Biochemist: The target is the bacterial sulfur carrier protein FdhD: METMDVLEIRDGSSTSTPRSVSEEVPLTIEVNDHELATLLCSPDHLRNLVAGFLYTSGIIADVSSVNTLIIDAERFHASVRIDGTLDEFVFKRIYTSGCGKGVIFHNPVDVMHKTRMDDRFCLKPQEITSLMRAFTHGSSEHSRTRGVHSGALASHEGILIFRDDIGRHNALDKVIGEALDQSLSLNDKVFLTTGRISSEILSKVLRCRIPVLAALGSPTNQAVKLARMANLTLISHVRGSKMDVFSGDSRLIGECRVQEKEDHQ

The starting minibinder is: MRERDELIGVSVIGNPKNVIIEVKTSDPEIFKLVEELAEAVLEYLRRLGDDKRYELYVYYDKRDNSVSLVDENGRVIARARLRR

Structure prediction before any mutation:
């Protein structure tokens, strides 16, 4: 956080007032001597961000593929050596919604056609509302006041990893990078986020094989379509005992699921 | 230059063994040297074949333009010098 003096205007008067603002740095990531991306991010947990980004973008399938990861925390430059060669991968590069230049495009349709997720991981709707309550008490008020997004990885036991970043993709990547560092399984977890669910966020969660995604922000139509094709449980608008299930309701077991469908008749 | 002399603690974490180093330097040549040392350390640790995790620290010596990776006991694990 950086403090800056601002002019507070209130009912016809003005005051010079210090305000905290979030920091933003441009992190450039090179892999095997190829510049892949520049991420506009918060300047913390950079090793988690790089590892998570490579994993969620499909550059690596396992952290064991990373031989060296060197970060210059002053110049904000990361140099990564991985097994294999990037020249053998087919990539399309496109500019997306202003997160920086050199963003890697992945084809989420190909992932979905090969890897529809099973329903082995199940949980009760009350577990989701409890997790979101814990998440929002620890995160969303802080995130709104500081201009950052939060992400978390959770289990039946509660929140396991929590991260903030100015970018919602970066918060997700930092959480995943730490999970990989801890060697946590992902196919039995819930991912929680403050951010809106774009098709890119959904694709990252699908690549991680995380079966449940719960968000404060609404999903886009493309994200919903991807979630349904891949059988990902996608939940938003959680308040009290209320939630909207956009996809994958088969993982939500118990009376609440059955009663809700019958009550609409 | 003072930024070139800055010492930054580095953790090497492997499972399987990999080398992760964070430095603060304004000099791209020092950064390249750290990259080369990381590759050498990776080779060394893989030959050892143990499950031990290593914490290494990065030192720059302005007197001879050398970079050293040093363990928590002060033992130099790898060292290289700029040729300029």
């Amino acid at each position: 956080m950086e403090t800056m003096d601002v002019l507070e205007i209130r009912d016809g008067s003005s005051t010079s007032t210090p305000r905290s603002v979030s920091e933003e740095v441009p992190l450039t990531i090179e892999v095997n001597d190829h510049e892949l991306a520049t991420l506009l991010c918060s300047p913390d947990h950079l090793r988690n961000l790089v590892a998570g980004f490579l994993y969620t973008s499909g550059i690596i399938a396992d952290v064991s593929s990373v031989n060296t990861l060197i970060i210059d925390a002053e110049r904000f430059h990361a140099s990564v050596r991985i097994d294999g060669t990037l020249d053998e991968f087919v990539f399309k590069r496109i500019y997306t919604s202003g997160c920086g230049k050199g963003v890697i495009f992945h084809n989420p349709v190909d992932v979905m056609h090969k890897t529809r997720m099973d329903d082995r991981f199940c949980l009760k709707p009350q577990e989701i509302t409890s997790l979101m309550r814990a998440f929002t008490h620890g995160s969303s008020e802080h995130s709104r006041t500081r201009g950052v997004h939060s992400g978390a990885l959770a289990s039946h036991e509660g929140i396991l990893i929590f991260r903030d970043d100015i970018g919602r993709h970066n918060a997700l990547d930092k959480v995943i990078g730490e999970a990989l560092d801890q060697s946590l399984s992902l196919n039995d977890k819930v991912f929680l986020t403050t951010g809106r669910i774009s098709s890119e966020i959904l694709s990252k969660v699908l690549r991680c094989r995380i079966p449940v995604l719960a968000a404060l922000g609404s999903p886009t139509n493309q994200a919903v379509k991807l979630a349904r094709m891949a059988n990902l449980t996608l939940i938003s608008h959680v308040r009290g005992s209320k939630m909207d299930v956009f996809s994958g309701d088969s993982r939500l077991i118990g009376e609440c699921r059955v009663q809700e469908k019958e009550d609409h008749q | 230059m003072r930024e070139r002399d800055e010492l930054i603690g580095v953790s090497v974490i492997g499972n399987p063994k990999n080398v992760i180093i964070e430095v603060k330097t304004s000099d791209p040549e020092i950064f390249k040297l750290v990259e080369e040392l990381a590759e050498a350390v990776l080779e060394y640790l893989r030959r050892l074949g143990d499950d031990k995790r290593y914490e290494l620290y990065v030192y720059y010596d302005k007197r001879d333009n050398s970079v050293s990776l040093v363990d928590e006991n002060g033992r130099v694990i790898a060292r290289a010098r700029l040729r300029r």

Where do they meet?

Structural biologist: The binder's second strand pairs with a target strand through backbone hydrogen bonds, from binder Val19, Ile21 and Val23 to target Asn67, Leu69, Ile71 and Ala73. The binder's first helix lies alongside, with Phe31 against target Ile70, His77 and Ser79. All structures and outcomes here are computed, not measured. Each variant is compared with the best design so far, the parent sequence.

Biochemist: Tell me if K24A compromises predicted binding.

Structural biologist: Yes, severely. In the parent sequence, the binder's loop residue Lys24 rests against target Ala73 and Glu74. Alanine gives up that reach and a positive charge near an acid. That may matter, but the variant has no reliable pose to confirm it.

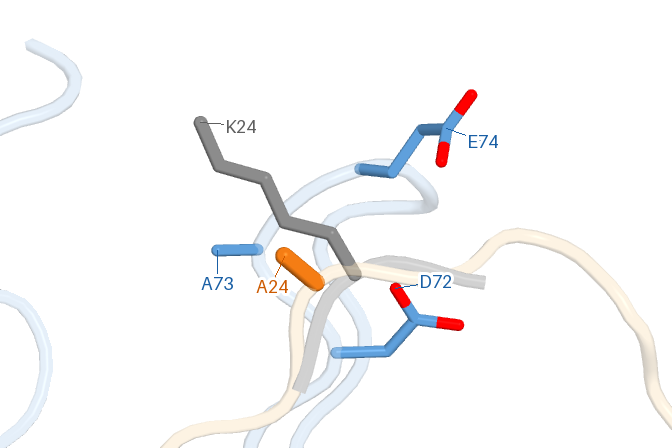
K24A overlaid on the parent pose near target Asp72, Ala73 and Glu74, with the old side chain gray, the new one orange and target residues blue. Here and below, any dashes link polar atoms that lie close in one sampled model; only those that persist from model to model count as bonds in the text.

Biochemist: True or false: I21L weakens predicted binding.

Structural biologist: True, it comes out weaker. Leucine keeps this strand position's backbone bonds to target Leu69 and Ile71 and its packing on Ile70. Binder Pro16 loses touch with target Ser64, but the local contacts don't explain the decline.

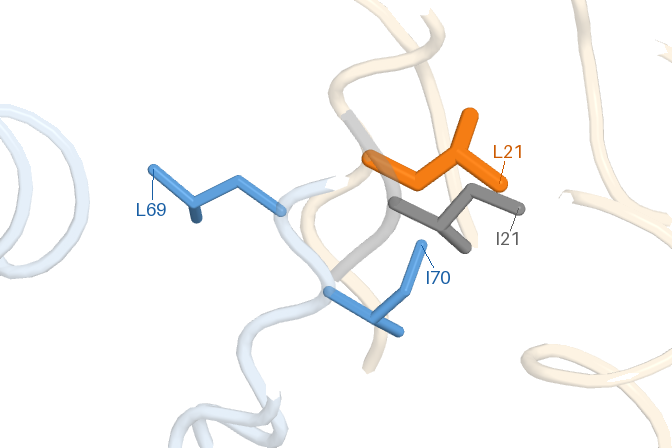
I21L beside target Leu69 and Ile70.

Biochemist: Is the A38V variant a weaker or stronger partner?

Structural biologist: Much weaker, the prediction says. Ala38, on the binder's helix, sits against target Thr68. Valine is bulkier and less suited to helices, so crowding is plausible, though no trustworthy pose emerges.

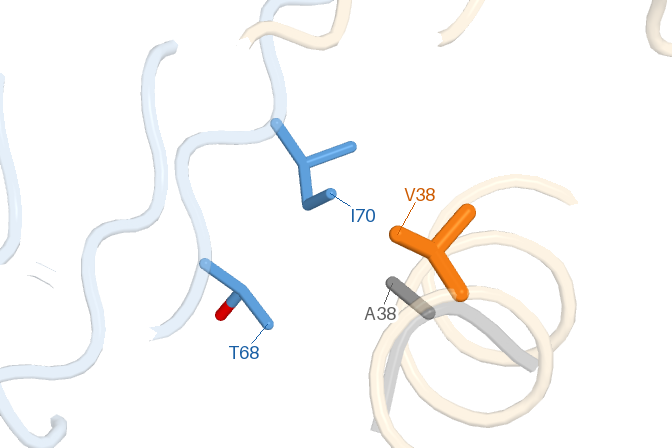
A38V overlaid on the parent pose near target Thr68 and Ile70.

Biochemist: Could L42M give the binder a tighter hold?

Structural biologist: No, a far looser one is predicted. Leu42, a helical turn further along, leans on target Asn67. With methionine the complex can't be placed confidently; perhaps a flexible, unbranched chain fills that space less well.

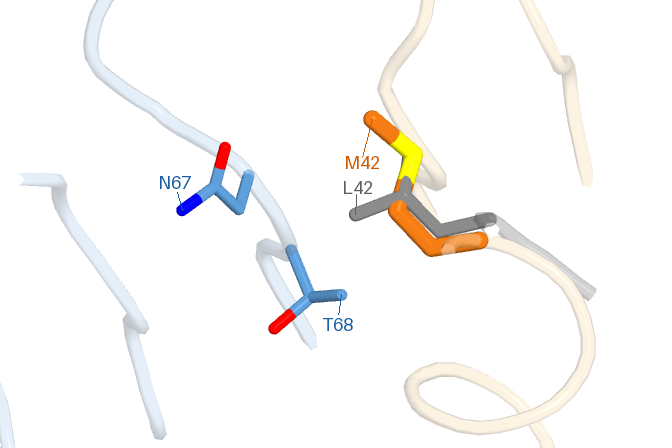
L42M beside target Asn67 and Thr68.

Biochemist: Tell me if N18Q compromises binding.

Structural biologist: It doesn't; it is predicted to strengthen it. Asn18, early in the binder's pairing strand, rests against target Asn67. Glutamine instead hydrogen-bonds to the backbone of target Val63 and Val66 and packs against Val66. Its extra methylene probably brings the amide within reach. N18Q joins the parent sequence.

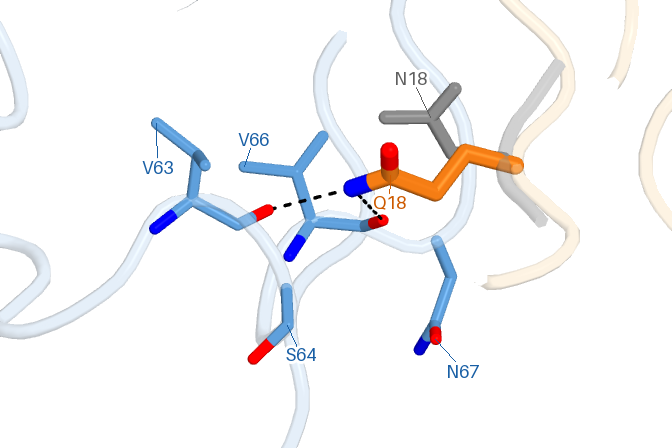
N18Q with target Val63, Ser64, Val66 and Asn67.

Biochemist: True or false: I21L, now alongside Gln18, weakens binding.

Structural biologist: False; predicted binding barely shifts. Leucine again preserves the backbone bonds and the contact with target Ile70, so the earlier penalty seems not to be a fixed property of this swap. The parent sequence keeps isoleucine.

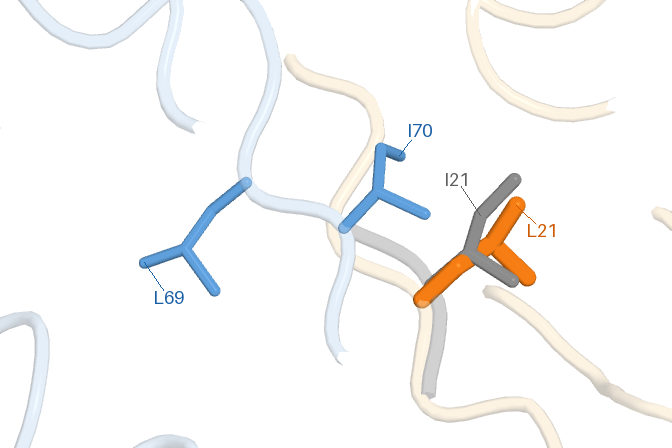
I21L in the Gln18 background, beside target Leu69 and Ile70.

Biochemist: Is L42M in this background a weaker or stronger partner?

Structural biologist: Far weaker again, by prediction. Replacing the leucine that touches target Asn67 leaves no dependable pose. The repeat suggests that leucine's shape matters here, beyond its being hydrophobic.

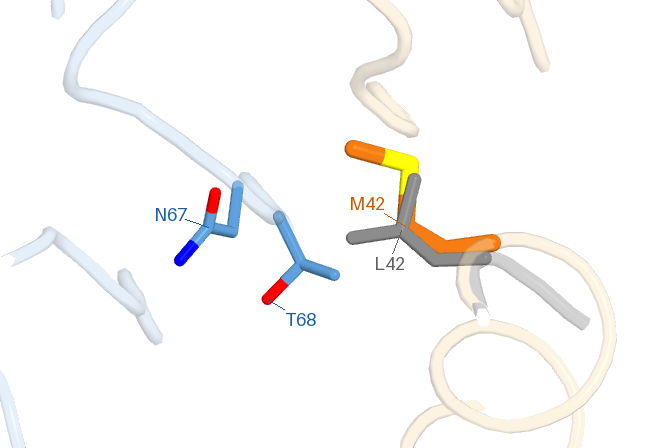
L42M in the Gln18 background, near target Asn67 and Thr68.

Biochemist: Could P16N tighten the hold?

Structural biologist: Yes, the modelled hold is tighter. The binder's loop residue Pro16 touches target Ser64, whereas asparagine has no lasting partner. Elsewhere, binder Val12 meets target Arg47 and binder Lys32 forms a salt bridge with target Asp33, while binder Glu22 leaves target Ile71. Removing proline's constraint may let the binder settle differently. P16N is carried forward.

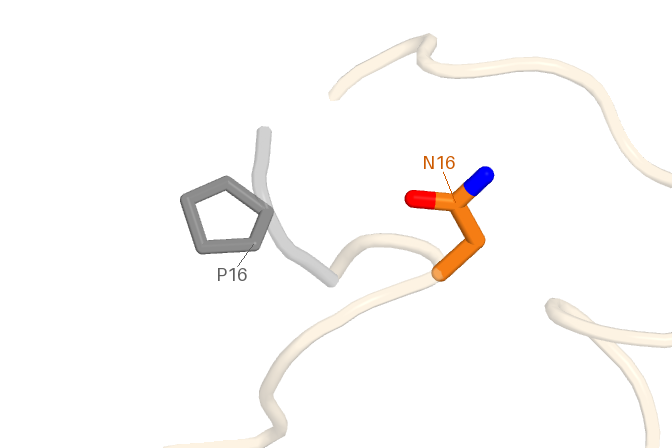
P16N with the old binder overlaid on the new pose, and no target residue near enough to draw.

Biochemist: Tell me if A78G compromises binding.

Structural biologist: Yes, predicted binding suffers badly. Neither residue at this position in the binder's fifth strand steadily touches the target. Binder Ala38 gains contact with target Thr68, but binder Val12, Thr25 and Phe31 lose their links to target Arg47, Glu74 and Ile71, respectively. Glycine is a poor strand former and may loosen the supporting fold.

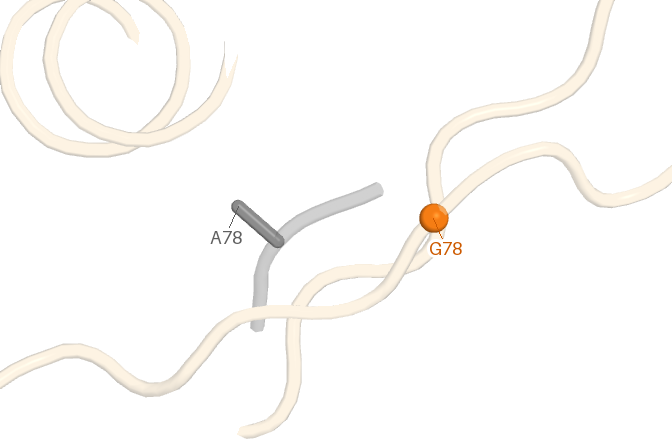
A78G with the old binder overlaid on the new pose, and no target residue within drawing range.

Biochemist: True or false: G14K makes this a weaker binder.

Structural biologist: True, much weaker in the prediction. Gly14, in the binder's first strand, has no steady target contact. Lysine forms a salt bridge with target Asp181, as does binder Arg53, which also comes close to the like-charged target Arg47. Binder Glu22 regains target Ile71, but binder Val12, Ile21 and Val23 stop packing against target Arg47, Ile70 and Asp72. The new bridges seem to come at the expense of the central fit.

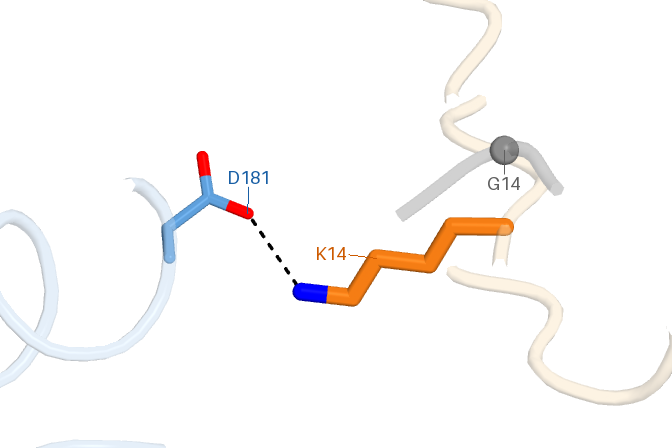
G14K near target Asp181, with the old binder overlaid on the new pose.

Biochemist: Is the E39D variant a weaker or stronger partner?

Structural biologist: It is computed to be far weaker. Glu39, on the binder's helix, forms a salt bridge with target Arg81. Aspartate keeps the charge but only grazes Arg81 and Thr68, presumably because it is too short. Binder Val12 and Lys32 also lose their target partners.

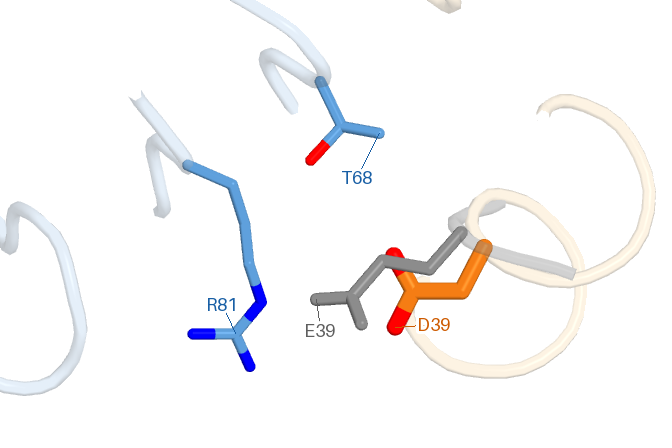
E39D beside target Thr68 and Arg81.

Biochemist: Could I20D/T25A/P28Q give a tighter hold?

Structural biologist: No, the expected hold is far looser. In the parent sequence, the binder's strand residue Ile20 lies against target Arg47 and Leu69, loop residue Thr25 hydrogen-bonds through backbone with target Asp72 and Glu74, and helix residue Pro28 touches target Arg75. Putting a charge beside Leu69 could be costly, but with simultaneous edits and no credible pose, none can be singled out.

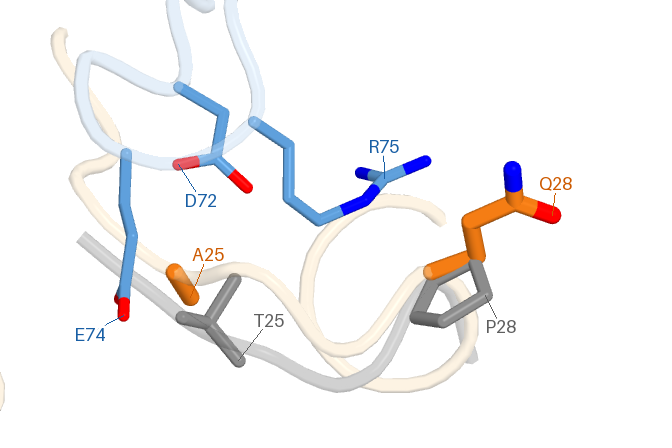
T25A and P28Q overlaid on the parent pose near target Asp72, Glu74 and Arg75.

Biochemist: Tell me if P28A compromises binding.

Structural biologist: Yes, predicted binding weakens. Alanine hardly reaches target Arg75, where proline's ring rests, and the bridge from binder Lys32 to target Asp33 disappears. Proline may both supply a packing surface and steady the beginning of the helix.

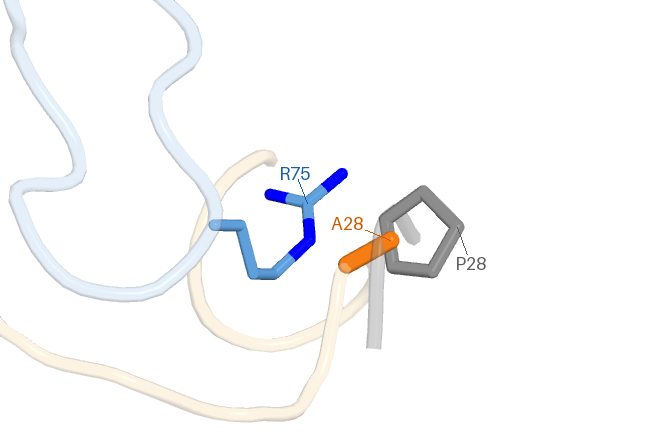
P28A beside target Arg75.

Biochemist: True or false: I21L/K24A/E35K weakens binding.

Structural biologist: False, it is predicted to bind more strongly, and these edits are kept. In the parent sequence, the binder's helix residue Glu35 hydrogen-bonds to target Ser79 and pairs with Arg81, but sits near the like-charged Asp33. Lysine gives up those bonds, still packs against Ser79, and forms salt bridges with target Glu30 and Asp33.

Binder Leu21 keeps isoleucine's contacts, while Ala24 only brushes target Asp72 and Glu74. Binder Val23 gains target Ile70, binder Phe31 loses target Ile71, and binder Lys32 lets go of target Asp33. Turning repulsion into attraction is an appealing explanation, but no variant isolates E35K. K24A's earlier penalty evidently depends on context.

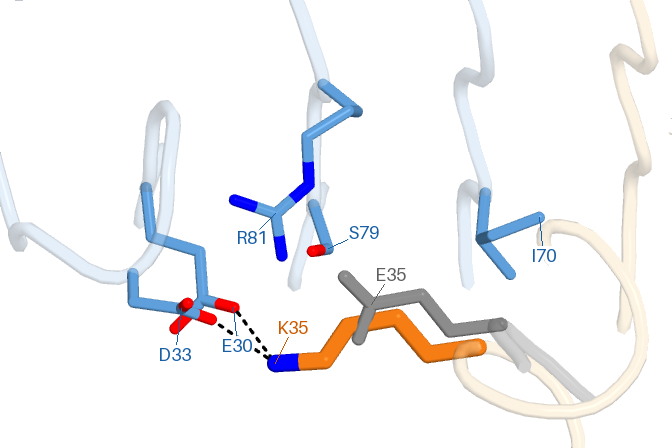
E35K among target Glu30, Asp33, Ile70, Ser79 and Arg81.

Biochemist: Which design is best overall?

Structural biologist: That one, carrying P16N/N18Q/I21L/K24A/E35K. Its interface is confidently modelled, and its predicted binding is far better than the starting design's. Its sequence is: MRERDELIGVSVIGNNKQVILEVATSDPEIFKLVKELAEAVLEYLRRLGDDKRYELYVYYDKRDNSVSLVDENGRVIARARLRR

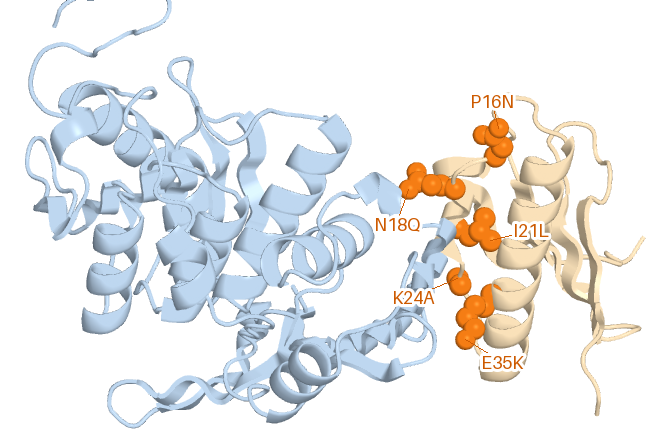
The whole final complex, with the target pale blue, the binder pale orange and side chains that differ from the start as orange spheres.

Biochemist: So what does this target want from a binder?

Structural biologist: The predictions favor a strand whose backbone, at binder positions 19, 21 and 23, pairs with the target from Asn67 to Ala73. Hydrophobic side chains at binder positions 21, 23, 31 and 38 gather around target Ile70, and Ile20 covers target Leu69. Binder Gln18 has the length to reach the target's backbone at one end, while binder Thr25 bonds to target Asp72 at the other.

Along the binder's helix, they favor proline at 28, a small residue at 38, glutamate at 39 for target Arg81, and leucine at 42, which joins Arg46 in contacting target Asn67. Lysine at 35 appears to suit target Glu30 and Asp33, though it is seen only in combination. In the binder's loop, asparagine at 16 is preferred to proline.

They argue against valine at binder position 38, aspartate at 39, methionine at 42, alanine at 28 and glycine at 78, and against lysine at 14, whose new salt bridge comes with lost packing along the paired strands.